Mutating a nanobody against a RelE/StbE family toxin

The surface this nanobody covers has two parts: a set of strands, including one near the N-terminus, and a helical face where hydrophobic side chains lie among charged ones. It belongs to a bacterial addiction module toxin of the RelE/StbE family.

Target: MVYQIVILSKAFHSLESLDKLTAKRILDKLSWLSQNFDNITHSPLKDAFSGTYKLRVGEWRVIYSFDVDKRVITVHLIGHRRDIYKLH

Starting nanobody (VHH): QVQLQESGGGLVQPGGSLRLSCAASGFSSIIDQMNWVRQAPEKGLEWVSAIAGNGDRTYYKDSVKGRFTVSRDNAKNTLYLQMNSLKPEDAAQYYCAKLMIDEGRFSIYRGQGTQVTVSS

Structure prediction before any mutation:
Amino acid sequence: MVYQIVILSKAFHSLESLDKLTAKRILDKLSWLSQNFDNITHSPLKDAFSGTYKLRVGEWRVIYSFDVDKRVITVHLIGHRRDIYKLH
Amino acid sequence: QVQLQESGGGLVQPGGSLRLSCAASGFSSIIDQMNWVRQAPEKGLEWVSAIAGNGDRTYYKDSVKGRFTVSRDNAKNTLYLQMNSLKPEDAAQYYCAKLMIDEGRFSIYRGQGTQVTVSS
């Protein structure tokens, strides 16, 4: 089942600031997430990020949530693994 | 190939309303979200609103929630922003924007924009 992807403000600006190859790798993985959504085990986050999940793309992380009824994946943050959890 | 054209801007008094439109063409992507962004003079681009490709989820910057409503008509390939209770801080050039994957590459498309001016 294919999910629509929405990229919110902070993640949008992060994608815009990345080099083209890194952005492409992240978008390819998001495409994969959309196409395989029902067949994977999602990796939940805790504490300040409760209710969201992580997608790993090399050293980069995508923080997302989803709505199964509307079939939408919402991308909240994109960043390097060292930096992305600092806003706890 | 991708064409975005905004319209509906103008001059209104504080508390007034405007409805922006964005005519869109040439789209096919798993990220079929549409966005409104704005830029005031000598400021960076500010994200305002987004709507999912199927129209079923809408998202807003906190300062516009309750005042702005984003919608889309996929049969007409048109995006809308209804702006009510306009404030001076809403004055800006408004753009619709679309994030595309094109030949495996990331691209952002924006139109030329439409000016919104709020003054007494």
């Amino acid at each position: 089942m294919v999910y629509q992807i929405v990229i919110l403000s902070k993640a949008f600006h992060s994608l815009e600031s990345l080099d083209k190859l890194t952005a492409k790798r992240i978008l390819d993985k998001l495409s994969w997430l959309s196409q395989n959504f029902d067949n994977i085990t999602h990796s939940p986050l805790k504490d300040a990020f409760s209710g969201t999940y992580k997608l790993r793309v090399g050293e980069w992380r995508v923080i997302y949530s989803f709505d199964v009824d509307k079939r939408v994946i919402t991308v909240h943050l994109i960043g390097h693994r060292r930096d992305i959890y600092k806003l706890h | 190939q991708v064409q975005l054209q905004e319209s509906g801007g103008g001059l209104v008094q504080p508390g007034g309303s405007l409805r922006l439109s964005c005519a869109a063409s040439g789209f096919s992507s798993i990220i079929d979200q549409m966005n409104w962004v704005r830029q005031a003079p000598e400021k960076g681009l500010e994200w305002v609103s987004a709507i999912a490709g199927n129209g079923d989820r809408t998202y807003y910057k906190d300062s516009v929630k309750g005042r702005f409503t984003v919608s889309r008509d996929n049969a007409k390939n048109t995006l809308y922003l209804q702006m009510n209770s306009l404030k001076p801080e809403d004055a800006a050039q408004y753009y619709c924007a679309k994030l595309m994957i094109d030949e495996g590459r990331f691209s952002i498309y924006r139109g030329q924009g439409t000016q919104v001016t709020v003054s007494s």

Numbering is sequential along each chain and follows no antibody scheme. Every structure and outcome here is a computed view of the interface, with nothing measured in a lab.

Candidate 1. Q33Y replaces a CDR1 glutamine that rests on target Val6 and hydrogen-bonds to the Ile7 backbone. Swap it in and the predicted binding ends up far weaker than the start's. No reliable pose emerges; tyrosine is probably too long to make that bond in the same space.

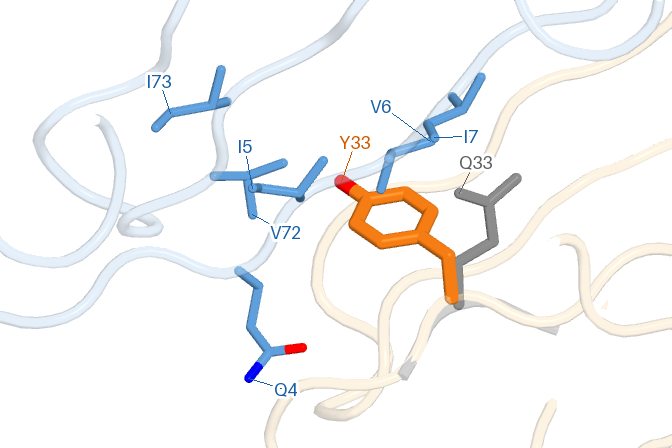
Q33Y overlaid on the earlier pose near target Val6 and Ile7, with the old side chain gray, the new one orange and target residues blue. Each close-up shows one of several predicted models, with close polar atoms joined by dashes; the text follows the consensus of the predictions, so the two can differ.

Candidate 2. I101V trims a CDR3 isoleucine that touches target Leu27. This greatly improves predicted affinity and becomes the running best. Val101 meets target Lys24 and Leu27, and the binder's Asn35 and Val37 reach target Phe12, although several hydrogen bonds elsewhere disappear. The smaller side chain may let the nanobody settle differently against the helices.

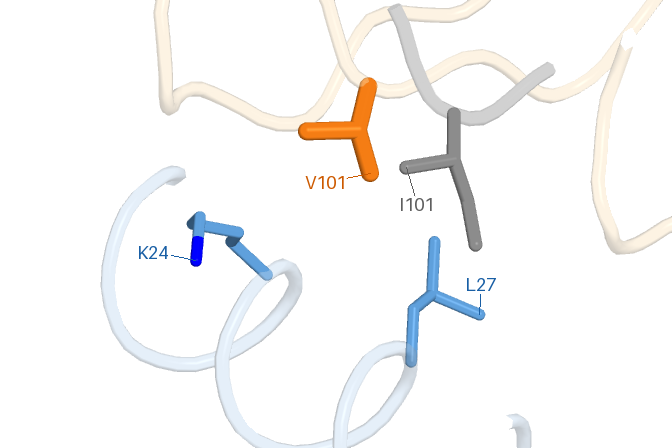
I101V beside target Lys24 and Leu27.

Candidate 3. I30P changes a CDR1 isoleucine lying against target Leu27 and Ser31. The variant looks, in prediction, like neither a better nor a worse binder than the running best, and is not kept. Proline makes no consistent contact, while binder Arg105 picks up target Lys20. The isoleucine's packing seems dispensable here.

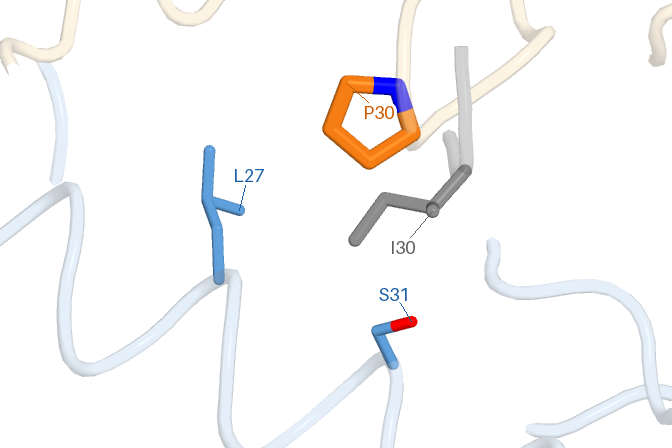
I30P beside target Leu27 and Ser31.

Candidate 4. Y59W/G104D/I108H alters the binder's Tyr59 (CDR2, on target Val6 and Leu8), Gly104 (CDR3, grazing target Leu21 and Lys24) and Ile108 (CDR3, on target Phe12 and Glu16). In predicted binding, a large advantage goes to the running best. The variant has no dependable pose. Disturbing two hydrophobic contacts could explain that, but no single mutation can be blamed.

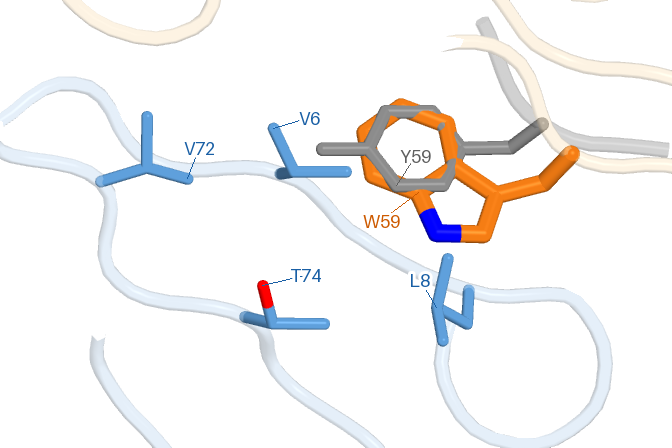
Y59W among target Val6, Leu8, Val72 and Thr74.

Candidate 5. N35I/G53T/F106Y changes a residue in each CDR. Binder Asn35 touches target Phe12, and binder Gly53 skims target Gln4. Binder Phe106 covers target Leu15, Lys20, Ala23 and Leu27, with a main-chain hydrogen bond to Lys20. Try these together and binding drops sharply, per model. With no trustworthy pose, the contacts cannot say why.

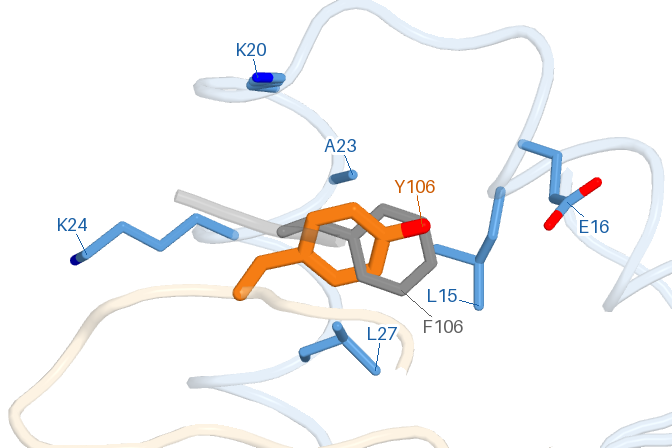
F106Y near target Leu15, Lys20, Ala23 and Leu27.

Candidate 6. F106W alone enlarges that same CDR3 ring on the target's helical face. Swap it in and the nanobody ends up a much weaker predicted binder. It cannot be placed with confidence, suggesting that the larger ring is hard to accommodate in this sequence.

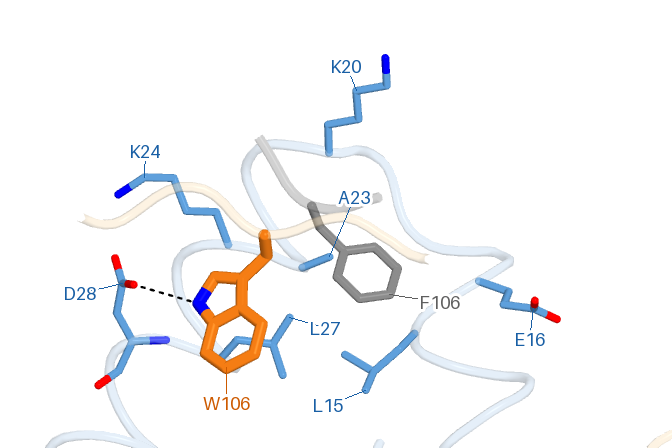
F106W near target Leu15, Lys20, Lys24 and Leu27.

Candidate 7. D56S/R105S/F106W repeats that ring change and also replaces CDR2's Asp56, which has no stable contact, and CDR3's Arg105, which brushes target Lys20 and Lys24. The trio improves predicted affinity and joins I101V in the running best. Ser56 hydrogen-bonds to the target's Lys70 backbone, as binder Asn54 does again, and binder Tyr59 regains its bond to target Thr74. Trp106 lies across target Lys20, Ala23, Lys24 and Leu27 and hydrogen-bonds with Lys20, while Ser105 stays peripheral. Since F106W alone does badly, its effect appears to depend on one or both serines.

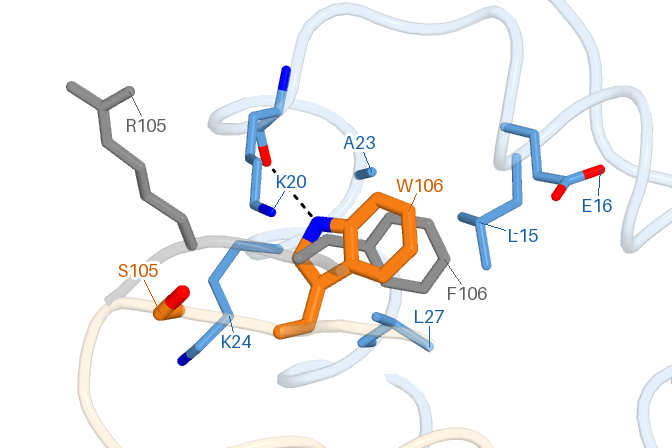
F106W and R105S near target Lys20, Ala23, Lys24 and Leu27.

Candidate 8. R57D reverses the charge of a CDR2 arginine that forms a salt bridge with target Asp67 and leans on target Val72 and the similarly charged Lys70. The modelled variant looks like a far worse binder than the running best. Asp57 pairs with Lys70, but the Asp67 bridge and binder Ser56's hydrogen bond are gone. Those probably outweigh the new pairing, and the two aspartates may repel.

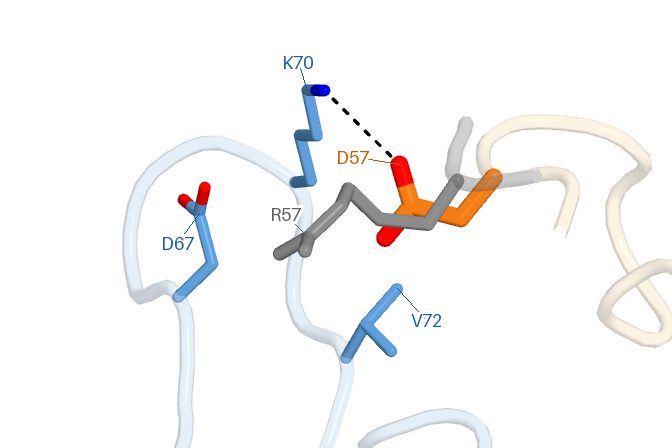
R57D with target Asp67, Lys70 and Val72.

Candidate 9. V101K puts a charge where the CDR3 valine contacts target Lys24 and Leu27. Head to head, predicted binding strongly favors the running best. Lys101 forms a salt bridge with target Asp28, but the valine's packing is lost, as is binder Trp106's hold on target Lys20. An exposed ion pair is likely poor payment for a close nonpolar fit.

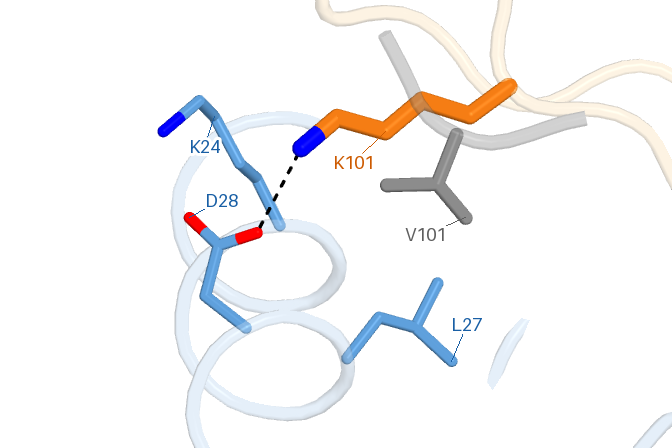
V101K with target Lys24, Leu27 and Asp28.

Candidate 10. S56Y/L99V/W106Q changes the binder's Ser56 (bonded to target Lys70), Leu99 (CDR3, on target Phe12) and Trp106 (on the helical face). Try this set and modelled binding falls steeply. No convincing pose is found. Losing nonpolar CDR3 surface and losing the serine's bond are both plausible causes.

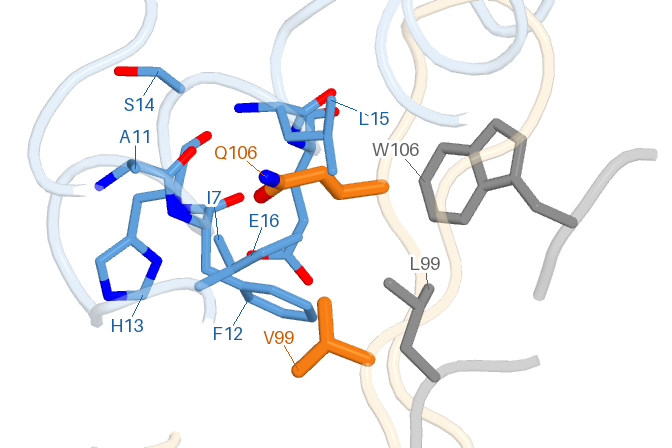
W106Q and L99V overlaid on the earlier pose near target Phe12, Leu15 and Glu16.

Candidate 11. S56D restores the original aspartate where serine bonds to the target's Lys70 backbone. Swap it in and predicted binding ends up far weaker. The pose becomes uncertain, and this single change shows that Ser56 matters in the Trp106 design. A hydroxyl can donate a hydrogen bond to a backbone carbonyl, which a carboxylate cannot. That may be part of the reason, though earlier designs with Phe106 tolerate Asp56.

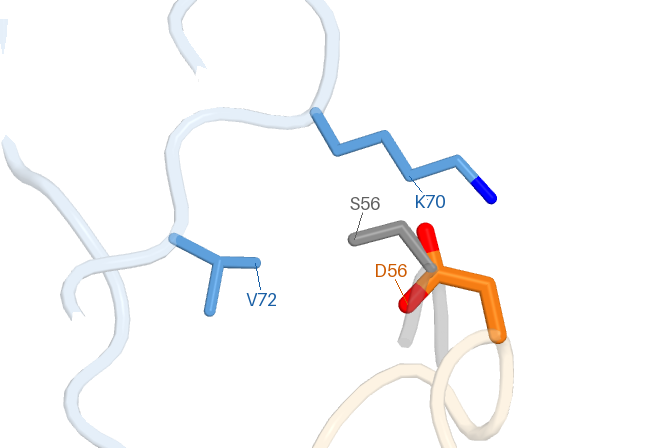
S56D beside target Lys70 and Val72.

Candidate 12. A52T/S56D/S105R enlarges CDR2's Ala52, which sits on target Val72, and reverts the serines by target Lys70 and by Lys20 and Lys24. The combination greatly weakens predicted affinity. Thr52 only grazes target Val6, Asp56 and Arg105 hold no lasting contacts, and binder Asn54 loses target Gln4 and Lys70. CDR2 seems to loosen, though S56D alone could account for the outcome.

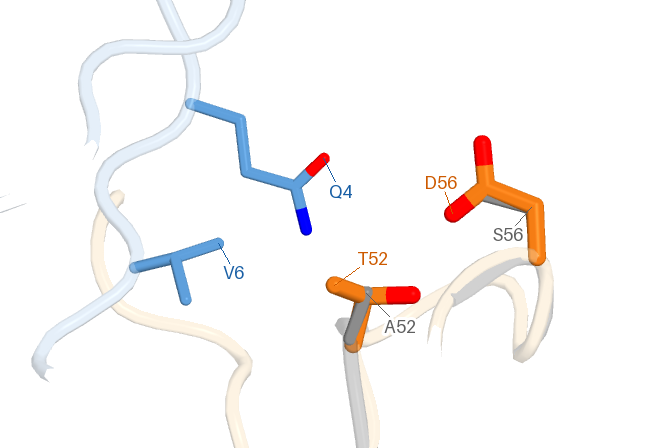
S56D and A52T near target Gln4 and Val6, with the old binder overlaid on the new pose.

Candidate 13. Y59H replaces the CDR2 tyrosine that spans target Val6, Leu8 and Thr74 and hydrogen-bonds to the threonine. The variant looks like a much worse binder than the running best, by prediction. His59 keeps only target Leu8, and binder Trp106 shifts toward target Leu15 and Glu16. The smaller, more polar ring probably cannot bridge the strands.

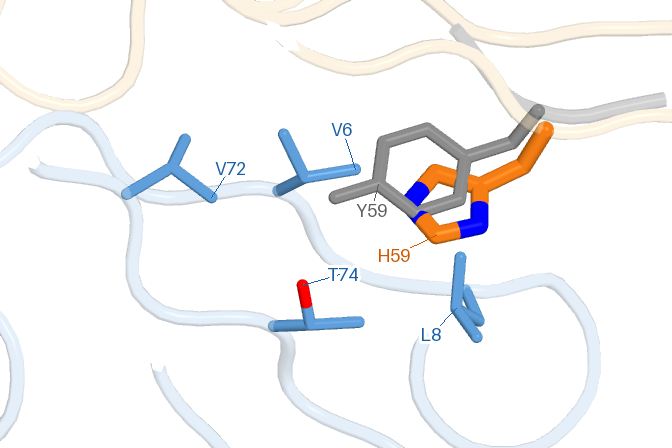
Y59H among target Val6, Leu8, Val72 and Thr74.

Candidate 14. A52M lengthens the CDR2 alanine facing target Val72. In computed binding, the advantage goes to the running best by a wide margin. Met52 contacts target Gln4 and Val6 instead, and the binder's Asn54 and Ser56 both lose their bonds to target Lys70. The extra bulk likely pushes CDR2 out of position.

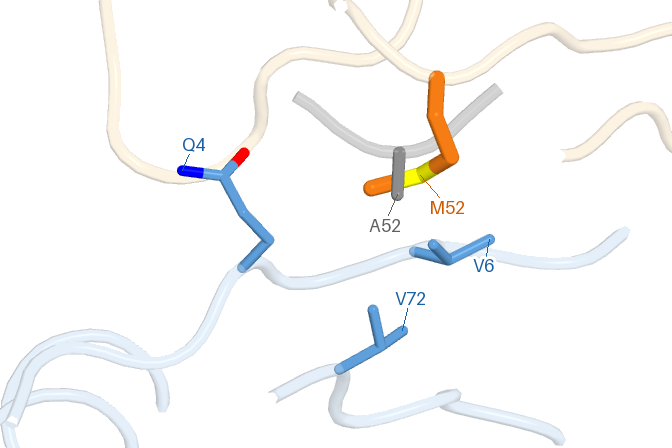
A52M with target Gln4, Val6 and Val72.

Candidate 15. I30L/Y59L/L99G alters the binder's Ile30 (on target Ser31), Tyr59 (on target Val6, Leu8 and Thr74) and Leu99 (on target Phe12). Try all three and binding drops heavily, per model. Leu30 adds target Ile5, but Leu59 loses target Thr74, Gly99 hardly reaches target Phe12, and binder Arg57's salt bridge breaks. The losses at 59 and 99 are the likelier causes, though neither is isolated.

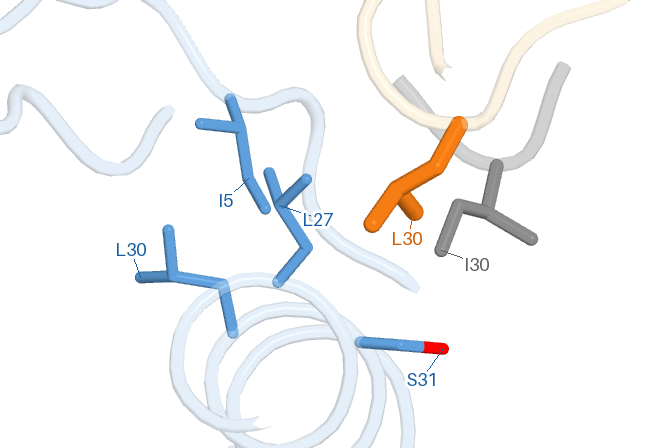
I30L near target Ile5, Leu27, Leu30 and Ser31.

Candidate 16. I31F puts an aromatic ring where a CDR1 isoleucine touches target Ile5. Swap it in and the nanobody ends up a stronger predicted binder, so it is kept. Phe31 reaches target Ile5, Ile7, Leu27 and Leu30, apparently filling a hydrophobic patch between strand and helix. The backbones of binder Ser29 and Glu103 also gain hydrogen bonds to target Gln4 and Lys24, respectively.

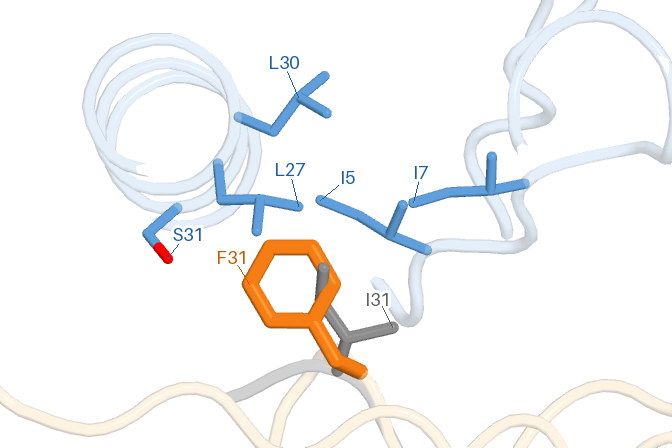
I31F among target Ile5, Ile7, Leu27 and Leu30.

The overall best design carries I31F/D56S/I101V/R105S/F106W and is predicted to bind far better than the start, with a confidently modelled interface.

Final sequence: QVQLQESGGGLVQPGGSLRLSCAASGFSSIFDQMNWVRQAPEKGLEWVSAIAGNGSRTYYKDSVKGRFTVSRDNAKNTLYLQMNSLKPEDAAQYYCAKLMVDEGSWSIYRGQGTQVTVSS

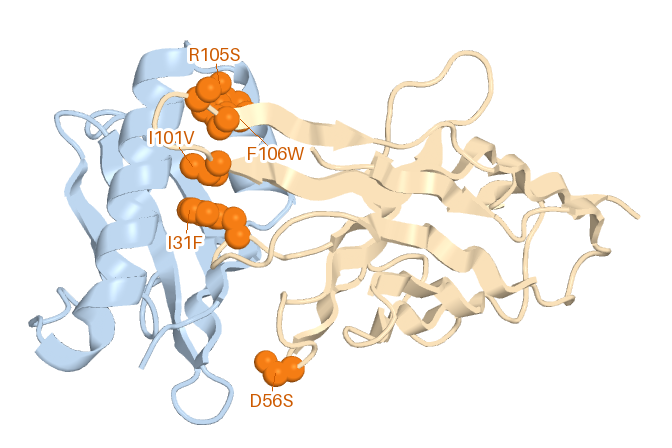
The final complex, with the target pale blue, the binder pale orange and side chains that differ from the start as orange spheres.

So what does this target want? On its strands and the Lys70 loop, the predictions favor well-placed polar groups: binder Gln33 for the target's Ile7 backbone, Asn54 and Ser56 for its Lys70 backbone, Arg57 for its Asp67, and Tyr59 across its Val6, Leu8 and Thr74. Binder position 52 does best as a small alanine.

Toward the helices, they favor nonpolar side chains of suitable size: binder Phe31 between strand and helix, a compact Val101 on target Leu27, and Leu99 and Ile108 on target Phe12, though those last two are only ever changed alongside other positions. An aromatic at binder position 106 covers the helical face, with tryptophan favored only in the company of Ser56 and Ser105.

The predictions argue against bulk at binder positions 33 and 52, histidine at 59, aspartate at 56 alongside Trp106, and new salt bridges at 57 or 101 that displace existing contacts.